Client: My target is a bacterial DUF1080 domain-containing protein: MGRAAGTPVPLAPVDRLELVNVRAAAVRYEGKAAIRLTEDSSKPQTPDMPLLAILAGPEVSDGSIELFVAGRLPEGASAGARGFVGLAFHVQEGGGRYQVLYLRPTNARAEDQLRRNHTTQYQALPGYPWHRLRAEQPSMFESYVDLEAGRWTKLRIELKGNTARLYVNGHPQPALIVNDLKTPDRSGRLALWIGPETVGYFAGLRVEAGK

The starting design is a 71-residue minibinder: MTQEEFERRAAELKRRYGVKGKVSPEDKFTYLFFAGADEDDLPGASPEEELRLIIELFEERLERRARARRR

The two are predicted to dock like this:
């Protein structure tokens, strides 16, 4: 049985969240009180638009962040959709620049080995999207981990200096190590993050800020 | 589909659906991601087939979003 890290950070009520191109609702999902995020279709579209619910605080530089995430596909989504769900950190004002560690849940148990290899991922937006990182440094910013789409996955993110480590479902070894975080930002807010074609659920956020 | 045809078609779709942002060669993967997909969805495609598939996925996504907005 793993020890819970950090101090709980309430996600509700939703009016505490700064919503960027998303709608948020407080719901119960798979046994937890959660926030559901969906794309706000009433907003003008930009293909690379951020989809964030930015927390009012705390600001985090180094530290440990834990939460549960679940990503599933909205009705009518394409067969290849991934259910992109994750946590953004070092988020700058308005979500104009941020880093994110996230999951592509439908990849985890795909029969296609290449899809499985892309189950966890890092991006730093807008400057370092997944396709740039993959082209420039193949295999360095994505990895395989087992999980089930639509079910809760526990994430623990350890931030220290220019390094981030992602741990999944309490495993003692990290699923992904990022040794060269791509922006010079030293701190920022946290945000709940989804990608396109996702209904994302978030619960149980805990934060231990480092010194 | 050539790169020029892709850019012209993408620009037309963006105009039709009110989508902002520049059209450039690097945008193909941005459009693919916007459609909820990844280059893993295009195995074995030639460069020309890749662009055709991306534009198809992009259009399908825009149609789906337009239906959701009308709700």
């Amino acid at each position: 049985m793993g020890r819970a890290a950090g101090t709980p950070v309430p996600l509700a009520p939703v009016d505490r969240l700064e919503l960027v191109n998303v709608r948020a609702a407080a719901v119960r999902y798979e046994g937890k009180a959660a926030i559901r995020l969906t794309e706000d279709s009433s907003k003008p579209q930009t293909p690379d638009m951020p989809l964030l619910a930015i927390l009012a605080g705390p600001e985090v530089s180094d530290g440990s962040i834990e939460l549960f995430v679940a990503g599933r596909l909205p009705e009518g989504a394409s067969a290849g959709a991934r259910g992109f769900v994750g946590l953004a950190f070092h988020v700058q004002e308005g979500g104009g620049r941020y880093q994110v560690l996230y999951l592509r849940p439908t990849n985890a148990r795909a029969e296609d080995q290449l899809r499985r290899n892309h189950t966890t991922q890092y991006q730093a937006l807008p400057g370092y999207p997944w396709h740039r990182l993959r082209a420039e440094q193949p295999s360095m910013f994505e990895s395989y981990v087992d999980l089930e789409a639509g079910r809760w996955t526990k994430l623990r993110i350890e931030l220290k200096g220019n390094t981030a480590r992602l741990y999944v479902n309490g495993h003692p070894q990290p699923a992904l190590i990022v040794n060269d975080l791509k922006t010079p930002d030293r701190s920022g807010r946290l945000a709940l993050w989804i990608g396109p074609e996702t209904v994302g659920y978030f619960a149980g956020l805990r934060v231990e800020a480092g010194k | 589909m050539t790169q020029e045809e892709f850019e012209r078609r993408a620009a037309e779709l963006k105009r039709r659906y009110g989508v902002k942002g520049k059209v450039s060669p690097e945008d193909k993967f941005t459009y693919l991601f916007f459609a909820g997909a990844d280059e893993d969805d295009l195995p074995g495609a030639s460069p020309e087939e890749e662009l055709r598939l991306i534009i198809e996925l992009f259009e399908e996504r825009l149609e789906r979003r337009a239906r959701a907005r009308r709700r």

How does it sit?

Consultant: The structures and the effects of each mutation all come from computational prediction, not measurement. The binder's helix 2 lays F29 against target W130 and H131, F33 against F84, W130, W193 and P196, and F34 against Q45 and P47. An acidic binder loop follows, D38 to D41, pairing with target R82, R104 and R134. On helix 3 the charges are reversed, with binder R61, R64 and R65 meeting target E39 and E197. Each mutant is compared with the template, the best design up to that point.

Client: Binder D40 rests on target L114 and R115, hydrogen-bonds to H118 and forms a salt bridge with R134. Is the D40Q mutant predicted to be a stronger binder than the template?

Consultant: No, it is predicted to be weaker, so D40 stays. Glutamine keeps the contacts with target L114, R115 and H118 but loses the salt bridge, which suggests the charge is useful here.

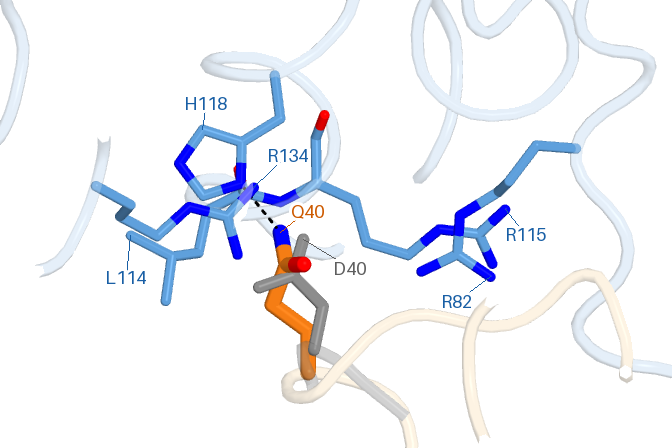
D40Q, with the old side chain in gray, the new one in orange, and target residues including L114, R115, H118 and R134 in blue. In every panel, a dashed line is a polar contact in that particular model; the text goes by what most predictions agree on, which may be fewer bonds.

Client: Binder F29 lies on target W130 and H131, while A68 on helix 3 grazes target S41. Is the version with F29Y and A68Y expected to bind better?

Consultant: Yes, it's the better binder in the prediction, and becomes the template. Y29 keeps the same partners, and Y68 hydrogen-bonds to the backbone of target E75. The longer reach at 68 may help, but neither mutation is tested alone.

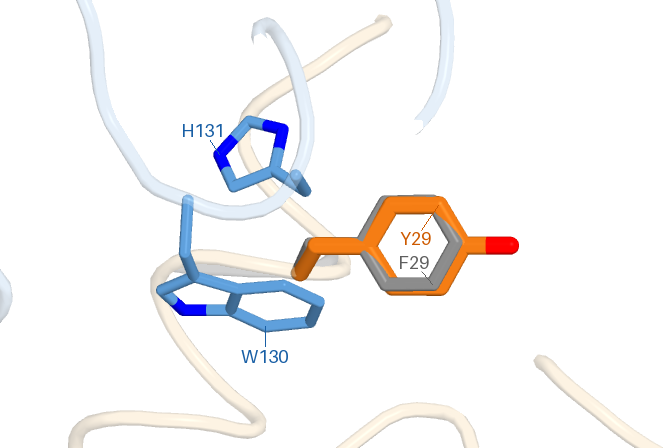
F29Y beside target W130 and H131.

Client: A37, in the binder's loop, only brushes target R82 and F84. What is the net effect of A37L?

Consultant: No net effect on predicted binding, so A37 stays. Leucine meets target G80, and binder G36 gains a backbone hydrogen bond with target R82, but these additions apparently count for little.

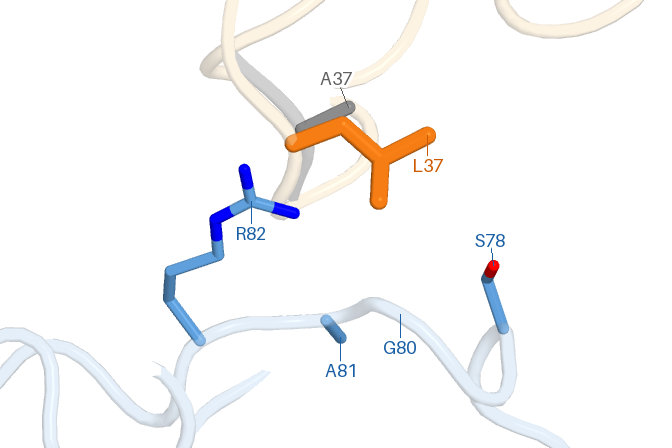
A37L near target S78, G80, A81 and R82.

Client: Binder F34 sits against target Q45 and P47. Does F34Y make a stronger binder?

Consultant: Yes, stronger as modelled, and it joins the template. The ring keeps both contacts, adds a hydrogen bond to Q45 and reaches target P196. Binder K20 and F58 also gain contacts along target P44 to P47. The hydroxyl probably supplies a polar partner for Q45 without sacrificing aromatic packing.

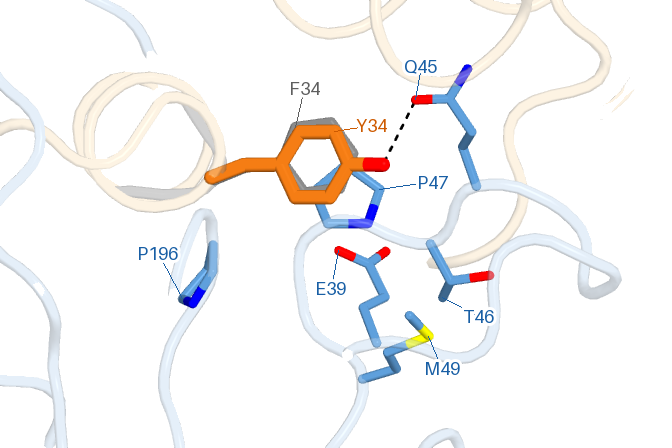
F34Y among target Q45, P47 and P196.

Client: Binder Y29 lies on target W130 and H131, and R61 forms salt bridges with target E39 and E197. Is the version with Y29M and R61L a better binder?

Consultant: No, it is predicted to be far poorer and is dropped. It has no reliable placement on the target, so there are no new contacts to read. Losing the ring, the positive charge or both could be responsible.

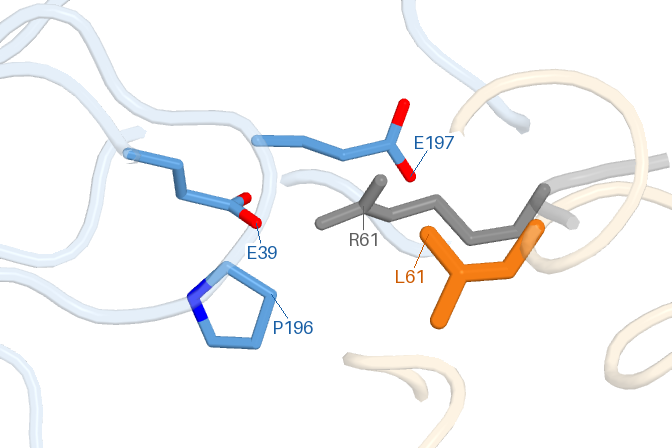
R61L with target E39, P196 and E197.

Client: The binder's own E39 touches target W130 and pairs with R134, while L53 on helix 3 has no stable target contact. What is the net effect of E39P with L53K?

Consultant: No net effect on computed binding, so the template stands. Proline still touches W130 but cannot form a salt bridge, and binder D40 loses its bridge to R134 too. Meanwhile binder D27 and T30 gain hydrogen bonds to target H131, and V23 meets target D48. The gains and losses may cancel.

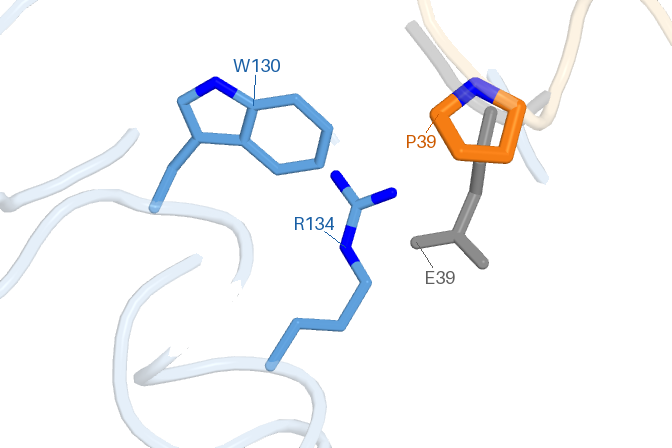
E39P beside target W130 and R134.

Client: Y29K replaces the binder's ring on target W130 and H131, and R61Y replaces its arginine at target E39 and E197. Is that double mutant stronger?

Consultant: No, it is expected to be much weaker, and neither mutation is kept. No dependable binding arrangement emerges. Tyrosine cannot supply arginine's charge, nor lysine a flat aromatic face, so either could be the cause.

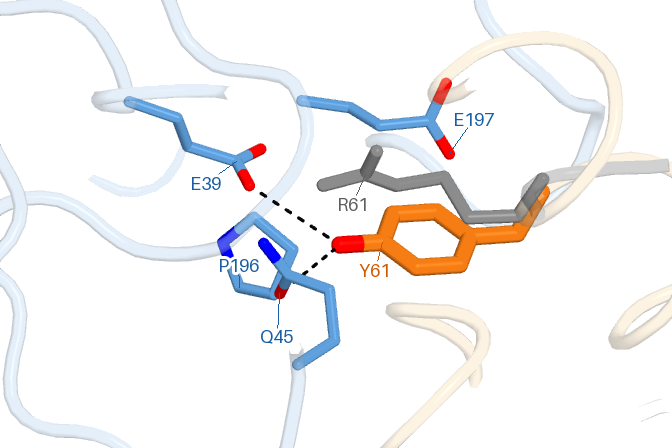
R61Y near target E39, Q45, P196 and E197.

Client: Binder R65 pairs with target E39, lies against S41 and Q45, and hydrogen-bonds to the K43 backbone. Does R65K, together with Y29R at the contact with target W130 and H131, give a better binder?

Consultant: No, a far poorer one by prediction, so the template holds. Its placement is again uncertain. Lysine keeps the charge but lacks arginine's broad hydrogen-bonding group, although losing the ring at 29 could account for the result by itself.

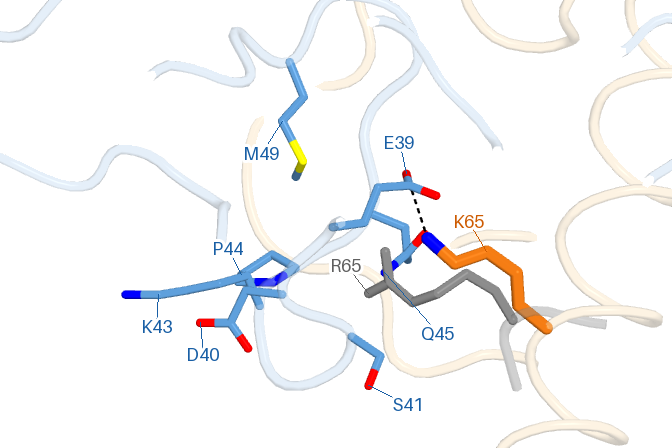
R65K among target E39, S41, K43 and Q45.

Client: Binder K22, in a loop, has no lasting target contact. L62 on helix 3 touches target Q45 and hydrogen-bonds to it through its backbone. What is the net effect of K22R with L62E?

Consultant: A large net loss in predicted binding, and both are discarded. Neither new residue holds a target contact, the binder shifts, and its V19 leaves target Q45 and P47. A carboxylate may be poorly tolerated where leucine was packed, though K22R cannot be ruled out.

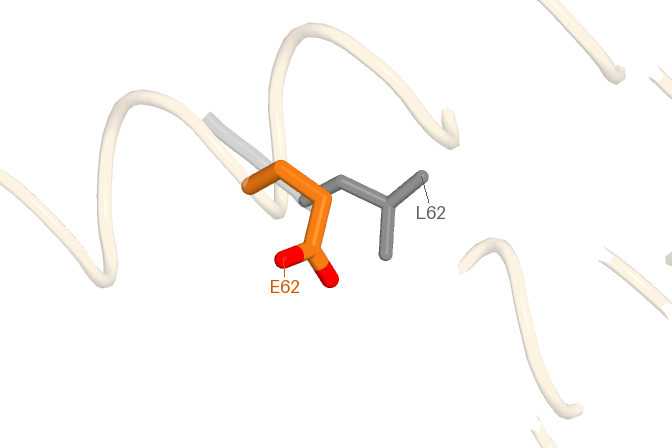
L62E, with the old binder laid onto the new pose.

Client: Binder A35, at the end of helix 2, just skims target S78 and E197. Is A35T stronger?

Consultant: No, it is computed to be far weaker, so alanine stays. Threonine itself makes only glancing contacts, but packing changes elsewhere: binder F33 picks up target L125 and P129, while V19 loses target P47 and T30 loses target D48. The branched side chain may fit poorly and disturb how the helix sits.

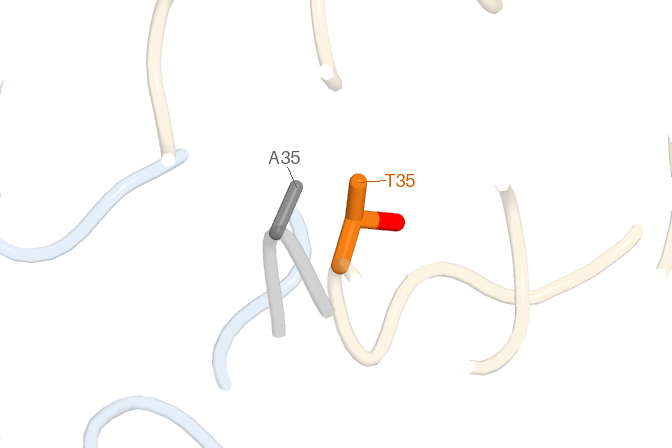
A35T in close-up.

Client: Binder L53 has no regular partner on the target. Is the version with L53K alone a better binder?

Consultant: No, they're on par in the prediction, and L53 stays. Lysine finds no steady partner either, as one would expect of a position outside the interface.

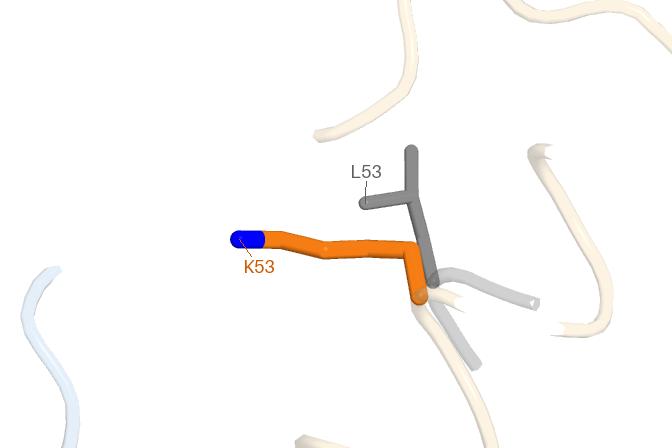
L53K in close-up.

Client: Binder D38 bridges to target R104 and R134 and touches W130, while R61 pairs with target E39 and E197. What is the net effect of D38E with R61Y?

Consultant: A large net loss in modelled binding, so neither is adopted. The complex is too uncertain to describe. The longer acid might misplace its charge, but every mutant so far that replaces R61 fares badly, so D38E may not be to blame.

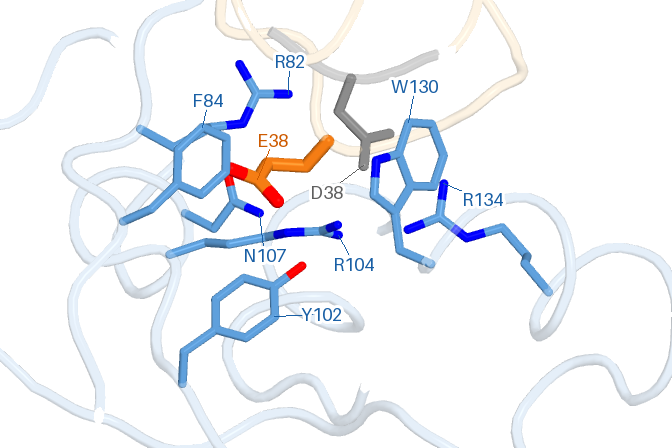
D38E, with the mutant laid onto the earlier design's pose, near target R104, W130 and R134.

Client: Binder Y29 rests on target W130 and H131, and Y34 touches target Q45, P47 and P196, with a hydrogen bond to Q45. Is Y29K with Y34F stronger?

Consultant: No, it is predicted to be much weaker, and both tyrosines stay. K29 keeps H131 but loses W130. F34 loses the hydrogen bond and P196, and binder F58 and L62 let go of target P47 and Q45. Undoing the helpful F34Y probably explains part of the loss, and the missing ring at 29 may add to it.

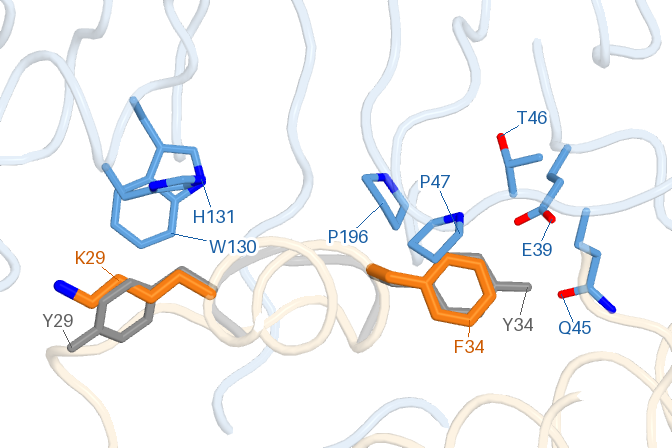
Y34F and Y29K with target Q45, P47, W130, H131 and P196.

Client: Binder A10, on helix 1, has no persistent target contact, and binder E39 still meets target W130 and R134. Is the version with A10L and E39P a better binder?

Consultant: Yes, it's the better binder as computed, and becomes the template. L10 has no steady target contact, and P39 touches W130. As in the earlier proline mutant, binder D27 and T30 bond to target H131, V23 reaches target D48, and D40 loses target R134. That mutant only tied, so these contacts don't explain the gain. Leucine might improve the binder's internal packing, but that is conjecture.

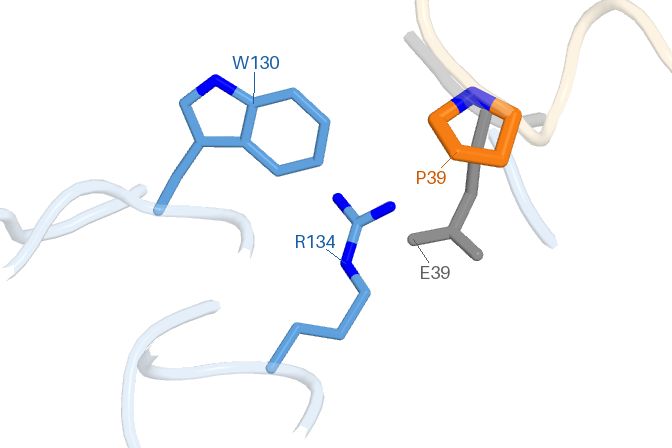
E39P with target W130 and R134.

Client: Binder F33 nestles against target F84, W130 and P196, while Y34 lies on target Q45 and P47 and hydrogen-bonds to Q45. What is the net effect of F33L with Y34F?

Consultant: A large net loss in expected binding, so the template is unchanged. L33 retains only W130. F34 adds target T46 but lacks the hydrogen bond, and binder Y29 loses target W130. Leucine probably cannot span the patch that the ring covered, though its effect isn't separated from that of Y34F.

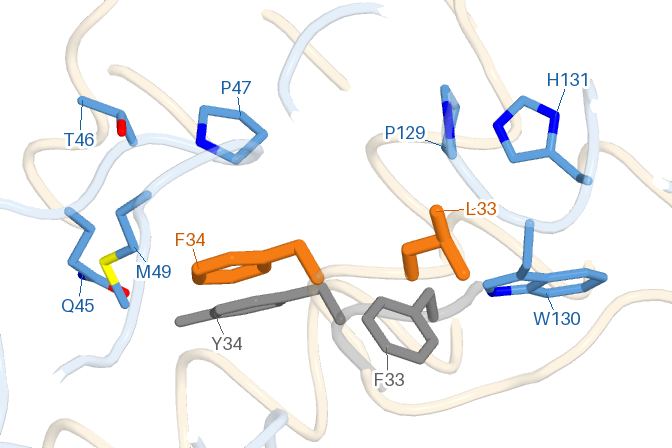
Y34F and F33L near target Q45, T46, P47 and W130.

Client: Which design comes out best overall?

Consultant: The one carrying A10L, F29Y, F34Y, E39P and A68Y. It is predicted to bind far better than the start, with a confidently modelled interface. Its sequence is: MTQEEFERRLAELKRRYGVKGKVSPEDKYTYLFYAGADPDDLPGASPEEELRLIIELFEERLERRARYRRR

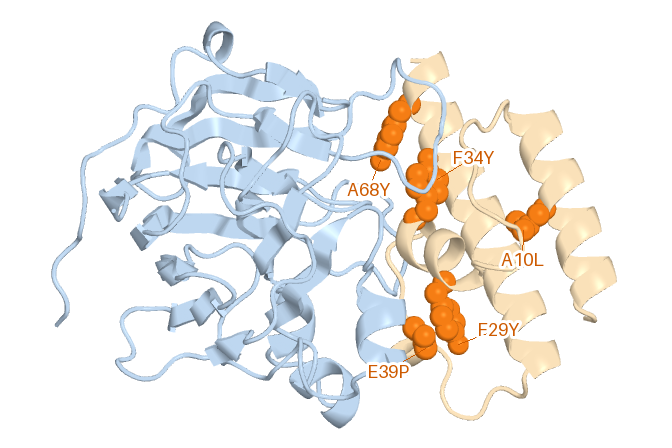
The final complex, with the target in pale blue, the binder in pale orange and the side chains that differ from the start as orange spheres.

Client: So what does this target want from a binder?

Consultant: The predictions favor aromatic side chains on helix 2: at 29 for target W130 and H131, at 33 for target F84, W130 and P196, and at 34 for target Q45 and P47. Tyrosine at 34 is the one gain traced to a single mutation.

In the binder's loop, they favor aspartates at 38, 40 and 41, facing the target's arginine-rich patch, while 39 can be proline. On helix 3, the favored design keeps arginines at 61, 64 and 65 for target E39 and E197, leucine at 62 for target Q45, and tyrosine at 68 for the backbone of target E75.

They argue against threonine at binder position 35 and glutamine at 40. Removing the rings at 29 or 33, replacing R61 or R65, or putting an acid at 62 also accompanies large predicted losses, though that evidence comes only from paired mutations.